Q: What are the target and the starting design?

A: The target is a bacterial DUF7674 domain-containing protein, possibly one domain of it, and the binder is an antibody Fv, numbered sequentially along each chain. Every structure and binding outcome here is computed, not measured.

Q: These are the sequences.

Target: MYSYLGIVNDLLREFPEIIKNYEKEIAWIKDTFQSRETEGQTIYFDRCFCDYIGHLLVNECQDNIKIKKVFTFLENMAVSEDQEVKNLLQVTVLEYLRSWYLLQNKSEKFMLPETRKIFDCVKSYLPEPLQDAIPYFPT

Starting design: VH: EVQLQQSGPVLVKPGASVKISCKASGYDFTKSRMHWVRQSNGKSLEWIGRILAQINYTSYKHNFKDKASLTVDKSSSTAYMELHSLTSEDSAVYYCARWPFDYWGQGTTLTVSS VL: QAVVTQESALTTSPGETVTLTCRSSTGAVSLRYHANWVQEKPDHLFTGLIAGISRRVPGVPARFSGSLIGDKAALTITGAQTEDEAIYFCALRSFRIWVFGGGTKLTVL

Here is the predicted structure of the unmutated complex.
Amino acid sequence: MYSYLGIVNDLLREFPEIIKNYEKEIAWIKDTFQSRETEGQTIYFDRCFCDYIGHLLVNECQDNIKIKKVFTFLENMAVSEDQEVKNLLQVTVLEYLRSWYLLQNKSEKFMLPETRKIFDCVKSYLPEPLQDAIPYFPT
Amino acid sequence: EVQLQQSGPVLVKPGASVKISCKASGYDFTKSRMHWVRQSNGKSLEWIGRILAQINYTSYKHNFKDKASLTVDKSSSTAYMELHSLTSEDSAVYYCARWPFDYWGQGTTLTVSS
Amino acid sequence: QAVVTQESALTTSPGETVTLTCRSSTGAVSLRYHANWVQEKPDHLFTGLIAGISRRVPGVPARFSGSLIGDKAALTITGAQTEDEAIYFCALRSFRIWVFGGGTKLTVL
Repeated sequence: MYSYLGIVNDLLREFPEIIKNYEKEIAWIKDTFQSRETEGQTIYFDRCFCDYIGHLLVNECQDNIKIKKVFTFLENMAVSEDQEVKNLLQVTVLEYLRSWYLLQNKSEKFMLPETRKIFDCVKSYLPEPLQDAIPYFPT
Repeated sequence: EVQLQQSGPVLVKPGASVKISCKASGYDFTKSRMHWVRQSNGKSLEWIGRILAQINYTSYKHNFKDKASLTVDKSSSTAYMELHSLTSEDSAVYYCARWPFDYWGQGTTLTVSS
Repeated sequence: QAVVTQESALTTSPGETVTLTCRSSTGAVSLRYHANWVQEKPDHLFTGLIAGISRRVPGVPARFSGSLIGDKAALTITGAQTEDEAIYFCALRSFRIWVFGGGTKLTVL
């Protein structure tokens, strides 16, 4: 099962393409916040993984296999006995999906049961998306 | 009508701790995020952190992680910020503001003086 | 150590259009970043104007609009009124924290 200390390694094992696509941005974030922000889990999930997920969802020609693989990974986070893993899922990925009408609409059908329970919690304190524009995804 | 009512002004000596309250009314407190911000004499606003009341999840600006502790009391719809190891540099007006910064408390003036 | 930069002061006249800008030292403001605008009137009266770059807070007059202009977030007041004289702060979400600008003092003759 996933643990908070190991979750970034698990992410990069399942989705090695993430670091390659965002290598420059990650290096810049680490350089800019190195002395003040040392929690790598939130960097990788809030920036790298969210951008990856958003890109897959916006491009409807993308392979549903990749999208299902993402939501299987999220479900494995949602069932973790480590509460910090569930908190990470909630406050990074699921808040991101809730914040954009387009992302919410494209993602809900892929949510597995435990992920959906946490997403319903997010909806209770973010009752509607605040952002109408399509997210920007660097190439 | 949404209202955020903060506790009154505080005068303390260096090294003290203080707890500032923010009582919310006019909306469902458990379905909200509460932010804390301070305004120093230079007119600058400084974000301190936020608390997600439903699960007590906190996030802090890095320089406030050891200075501030955010809590909530759901039964009284009240958010709290405790400030530790105060110095004169912590003298400011402190605000609570709900997401998305639409409603703010009236401010709590903190004076740290020897 | 992100810095958010705003004009320190702007002067306009009733009926004119004025644009306030907000730039991050950590890079271009984009749709990935949240940008909020807050108004401070005398006696520390703070109210929200704009959330998420362009969404007007309910009850805010239609003359206030938010946008992206180039690499900056912008607040535009179309047809400024004398009661719009205030200090305007932008707040940018940088990573998982919020950083406020220094504020723009808007004077309306």

How does the antibody sit?

A: The heavy chain lies against helical target residues, including V91, E95, C121 and Y125. Light chain arginines pair with target D46 and D51, while light R55 and heavy W99 meet the target loop around L130.

Q: The first candidate changes S to D at heavy position 32 and R to S at light position 55. Is it an upgrade or a downgrade for binding?

A: A large predicted downgrade, with no reliable placement on the target. Heavy S32 only grazes target Y125, but light R55 hydrogen-bonds to the target backbone at P129 and L130 and pairs with D132. Serine lacks that reach and charge, though the new aspartate could also be responsible.

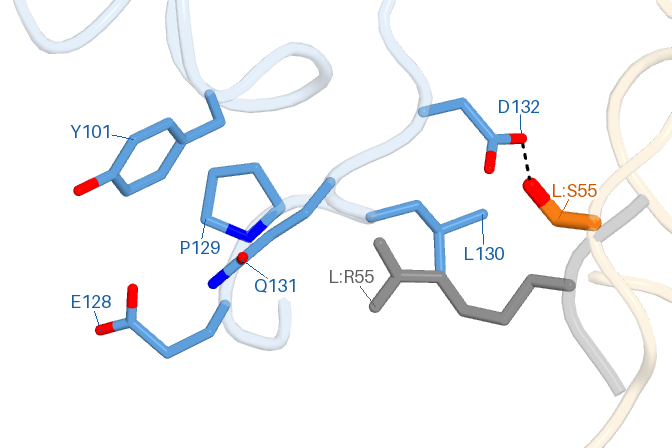
Light R to S at position 55 near target P129, L130 and D132, with the old side chain gray, the new one orange and the target blue. Dashes in these pictures mark polar contacts in a single prediction; some don't hold up in repeat predictions, and the text doesn't count them.

Q: Does P to Q at heavy position 100 make a stronger binder?

A: No, it is predicted to be far weaker, with no dependable pose. This CDR-H3 proline hardly meets target L130, so contacts explain little. Its rigid ring may shape the loop carrying heavy W99.

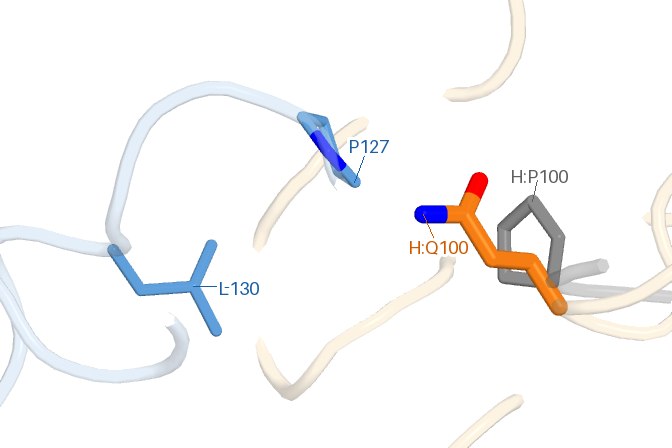
Heavy P to Q at position 100 near target P127 and L130.

Q: Is the interaction likely to be reinforced by R to M at light position 55 with F to V at light position 95?

A: No, likely badly undermined, and the placement becomes uncertain. Methionine cannot make the polar bonds of light R55, and valine offers less surface than light F95, which rests against target E37, T42, I43 and R47. Either loss could matter.

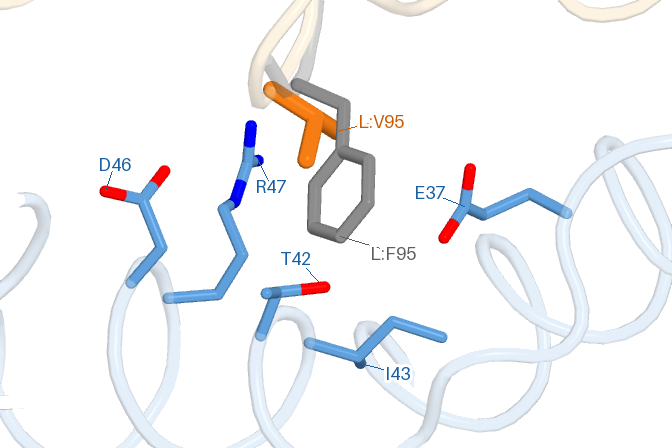
Light F to V at position 95, overlaid on the earlier pose near target T42, I43 and R47.

Q: Is R to N at both heavy position 33 and light position 32 an upgrade or a downgrade?

A: A steep predicted downgrade, without a trustworthy pose. Heavy R33 forms a salt bridge with target E95, and light R32 with target D51. Short, neutral asparagines give up both, which plausibly outweighs relieving the repulsion between light R32 and target R47.

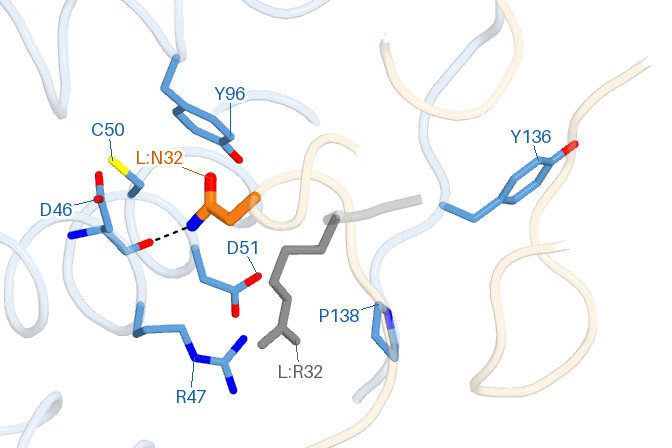
Light R to N at position 32 near target D46, R47 and D51.

Q: Does R to Y at heavy position 33 alone make a stronger binder?

A: Yes, stronger in the prediction, and it becomes the current lead. Tyrosine replaces the salt bridge to target E95 with a hydrogen bond and lies against both E95 and Y125. A broad ring with a polar tip seems to suit this mixed surface, even though light R55 and R93 lose salt bridges and heavy Y57 leaves target N87.

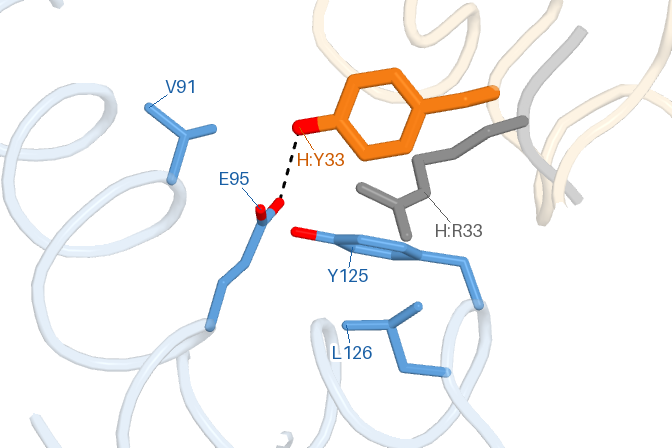
Heavy R to Y at position 33 near target E95 and Y125.

Q: Is the interaction likely to be reinforced by Y back to R at heavy position 33, with Y to N at heavy position 57?

A: No, likely severely undermined, with no convincing pose. The candidate gives up the tyrosine at target E95 and the ring covering target V91. The starting design docks with heavy R33 and differs only at heavy position 57, which suggests that this second ring matters too.

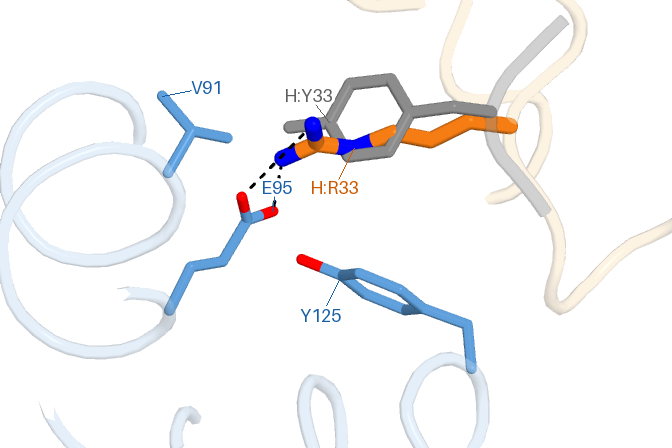
Heavy Y to R at position 33 near target V91, E95 and Y125.

Q: What about Q to L at heavy position 54 with S to T at light position 30: upgrade or downgrade?

A: Neither; a predicted sideways move, so the current lead stays. Leucine trades a hydrogen bond to target S124 for nonpolar contact with C121 and Y125, perhaps an even exchange. Light position 30 has no lasting contact either way, while light R96 settles against target D46.

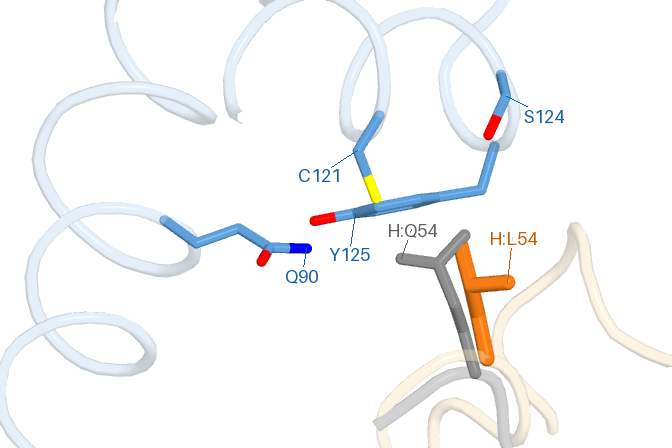
Heavy Q to L at position 54 near target C121, S124 and Y125.

Q: Do A to N at light position 28 and S to H at light position 30 make a stronger binder?

A: No, it is expected to bind about as well, and neither is kept. The old CDR-L1 residues have no consistent hold on the target, and the new ones only brush R47.

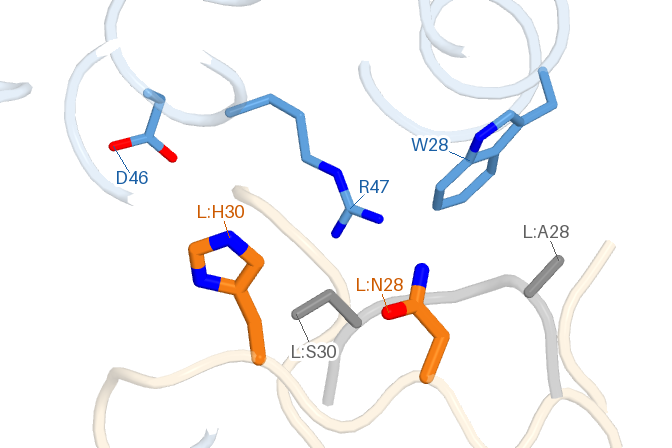
Light S to H at position 30 and A to N at position 28 near target R47, with the old binder overlaid on the new pose.

Q: Is the interaction likely to be reinforced by I to W at heavy position 55 with I to F at light position 97?

A: No, likely heavily undermined, and no pose is credible. Heavy I55 sits against target N87, where tryptophan may be too bulky. Light I97 has no regular target contact, but a ring there could disturb CDR-L3.

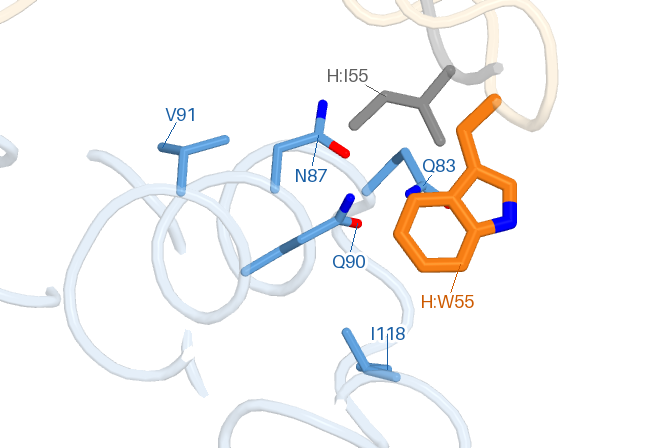
Heavy I to W at position 55 near target N87, Q90 and V91.

Q: Is L to D at heavy position 52 an upgrade or a downgrade?

A: A major predicted downgrade, leaving the docking unresolved. Heavy L52 leans on the ring of target Y125. Aspartate probably fails by removing that hydrophobic contact and putting a charge where it would have to shed water.

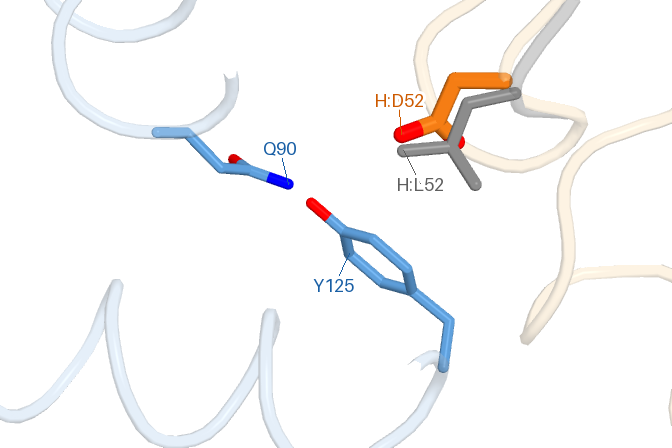
Heavy L to D at position 52, overlaid on the earlier pose near target Q90 and Y125.

Q: Do Y to T at heavy position 33 and F to M at light position 95 make a stronger binder?

A: No, the prediction is much weaker. Threonine loses target E95 and only skims Y125. Methionine keeps target R47 and exchanges D46 for W28 and I43, and heavy Q54, Y57 and W99 gain contacts. The missing tyrosine is the likelier cause, though the mutations are not separated.

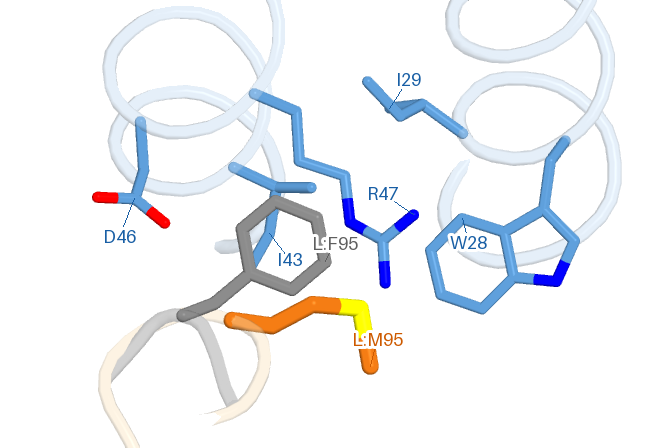
Light F to M at position 95 near target W28, I43 and R47.

Q: Is the interaction likely to be reinforced by F to H at light position 95?

A: No, likely left as is, and phenylalanine stays. Histidine loses contact with target D46 but still lies along R47, so a smaller, more polar ring appears sufficient.

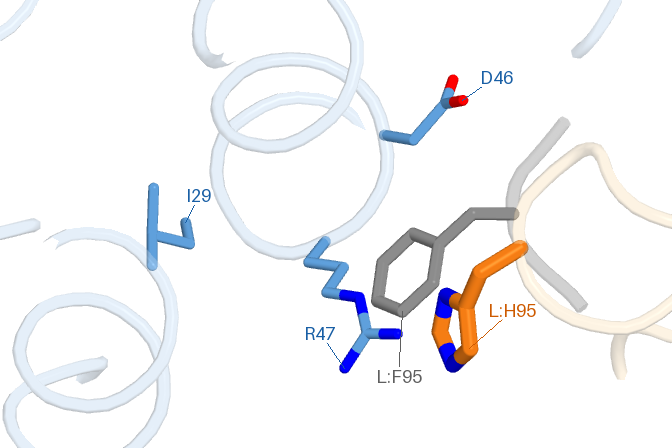
Light F to H at position 95 near target D46 and R47.

Q: Is Q to I at heavy position 54 with L to P at light position 31 an upgrade or a downgrade?

A: A predicted upgrade, and both enter the current lead. Isoleucine swaps the hydrogen bond to target S124 for contact with C121 and Y125. Proline meets target W100 and P135, where leucine has no stable contact. Light H34 also reaches W100, and light R93 regains its salt bridge to target D46. Proline may hold CDR-L1 in a helpful shape, but the gain belongs to the pair.

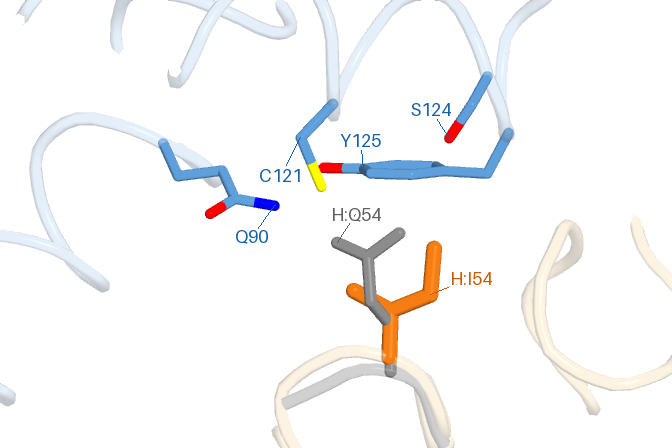
Heavy Q to I at position 54 near target C121, S124 and Y125.

Q: Does I to F at heavy position 55 make a stronger binder?

A: No, it is modelled as far weaker, with no secure placement. Heavy I55 now fits against target Q90. Together with the tryptophan result, this suggests too little room for an aromatic ring.

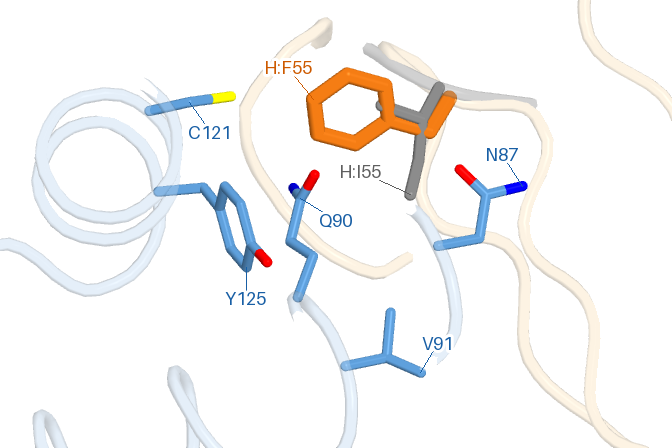
Heavy I to F at position 55, overlaid on the earlier pose near target N87, Q90 and V91.

Q: Is the interaction likely to be reinforced by S to A at heavy position 32 with S to T at light position 30?

A: Yes, likely reinforced, and both join the current lead. Alanine, like serine, just grazes target Y125, while threonine gains contact with target Y136. The same threonine finds no partner in the earlier candidate, so light P31 may now position it. A contribution from alanine remains possible.

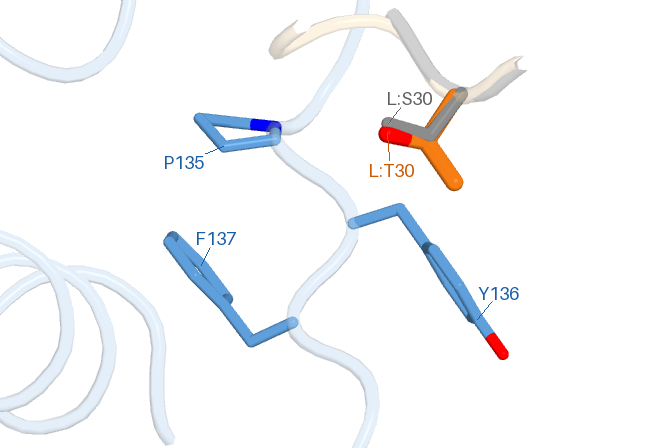
Light S to T at position 30 near target P135, Y136 and F137.

Q: Is I to L at heavy position 54 with R to V at light position 55 an upgrade or a downgrade?

A: A predicted downgrade. Leucine keeps target C121 and Y125. Valine keeps target L130 but loses arginine's salt bridge, now to E128, and its hydrogen bond to the P129 backbone. Heavy W99 also leaves L130, and light P31 and H34 lose hydrogen bonds to target Q131. That points toward valine loosening the grip on this loop, without clearing leucine.

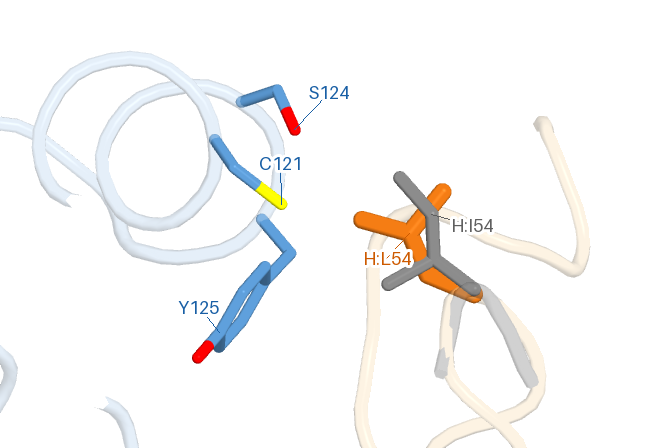
Heavy I to L at position 54 near target C121, S124 and Y125.

Q: Does R to K at light position 55 make a stronger binder?

A: No, it is predicted to bind about as well, and arginine stays. Lysine keeps the salt bridge to target E128 and the contact with L130 but drops the backbone hydrogen bond, suggesting that charge and reach matter more.

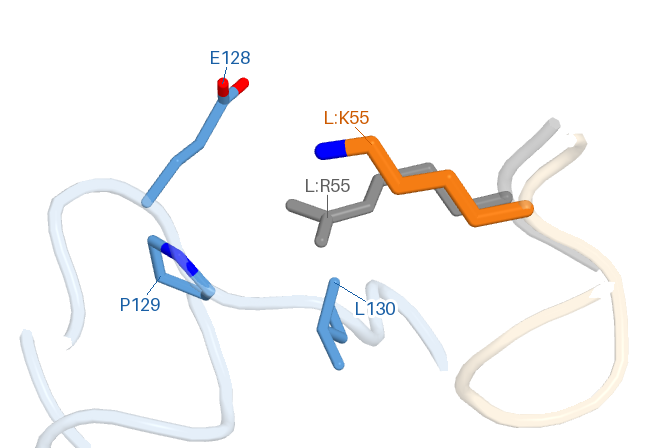
Light R to K at position 55 near target E128, P129 and L130.

Q: Which design is best overall?

A: The current lead, with heavy A32, Y33 and I54 and light T30 and P31. Its modelled interface is confident, and it is predicted to bind far better than the start.

Final design: VH: EVQLQQSGPVLVKPGASVKISCKASGYDFTKAYMHWVRQSNGKSLEWIGRILAIINYTSYKHNFKDKASLTVDKSSSTAYMELHSLTSEDSAVYYCARWPFDYWGQGTTLTVSS VL: QAVVTQESALTTSPGETVTLTCRSSTGAVTPRYHANWVQEKPDHLFTGLIAGISRRVPGVPARFSGSLIGDKAALTITGAQTEDEAIYFCALRSFRIWVFGGGTKLTVL

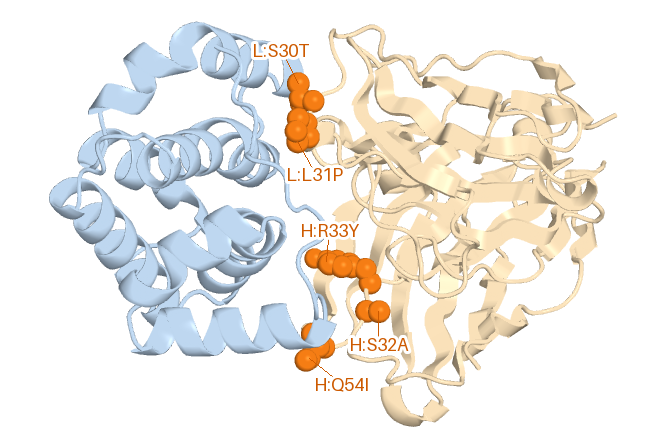
The whole final complex, with the target pale blue, the binder pale orange and side chains that differ from the start as orange spheres.

Q: What does this target want from a binder?

A: Around target V91, E95 and Y125, the predictions favor tyrosines at heavy positions 33 and 57 and aliphatic side chains at heavy 52, 54 and 55. For target E128 and L130, they favor a long positive residue at light 55, alongside heavy W99 and P100. The best design also sets light T30 and P31 against target Y136 and W100, though each arrives with another mutation. It meets target D46 and D51 with arginines at light 32, 93 and 96, and target R47 with a ring at light 95.

The predictions argue against aspartate at heavy 52, aromatic bulk at heavy 55 and glutamine at heavy 100. Less certainly, because those mutations come in pairs, they discourage small residues at heavy 33 and removing the charge at light 32 or 55.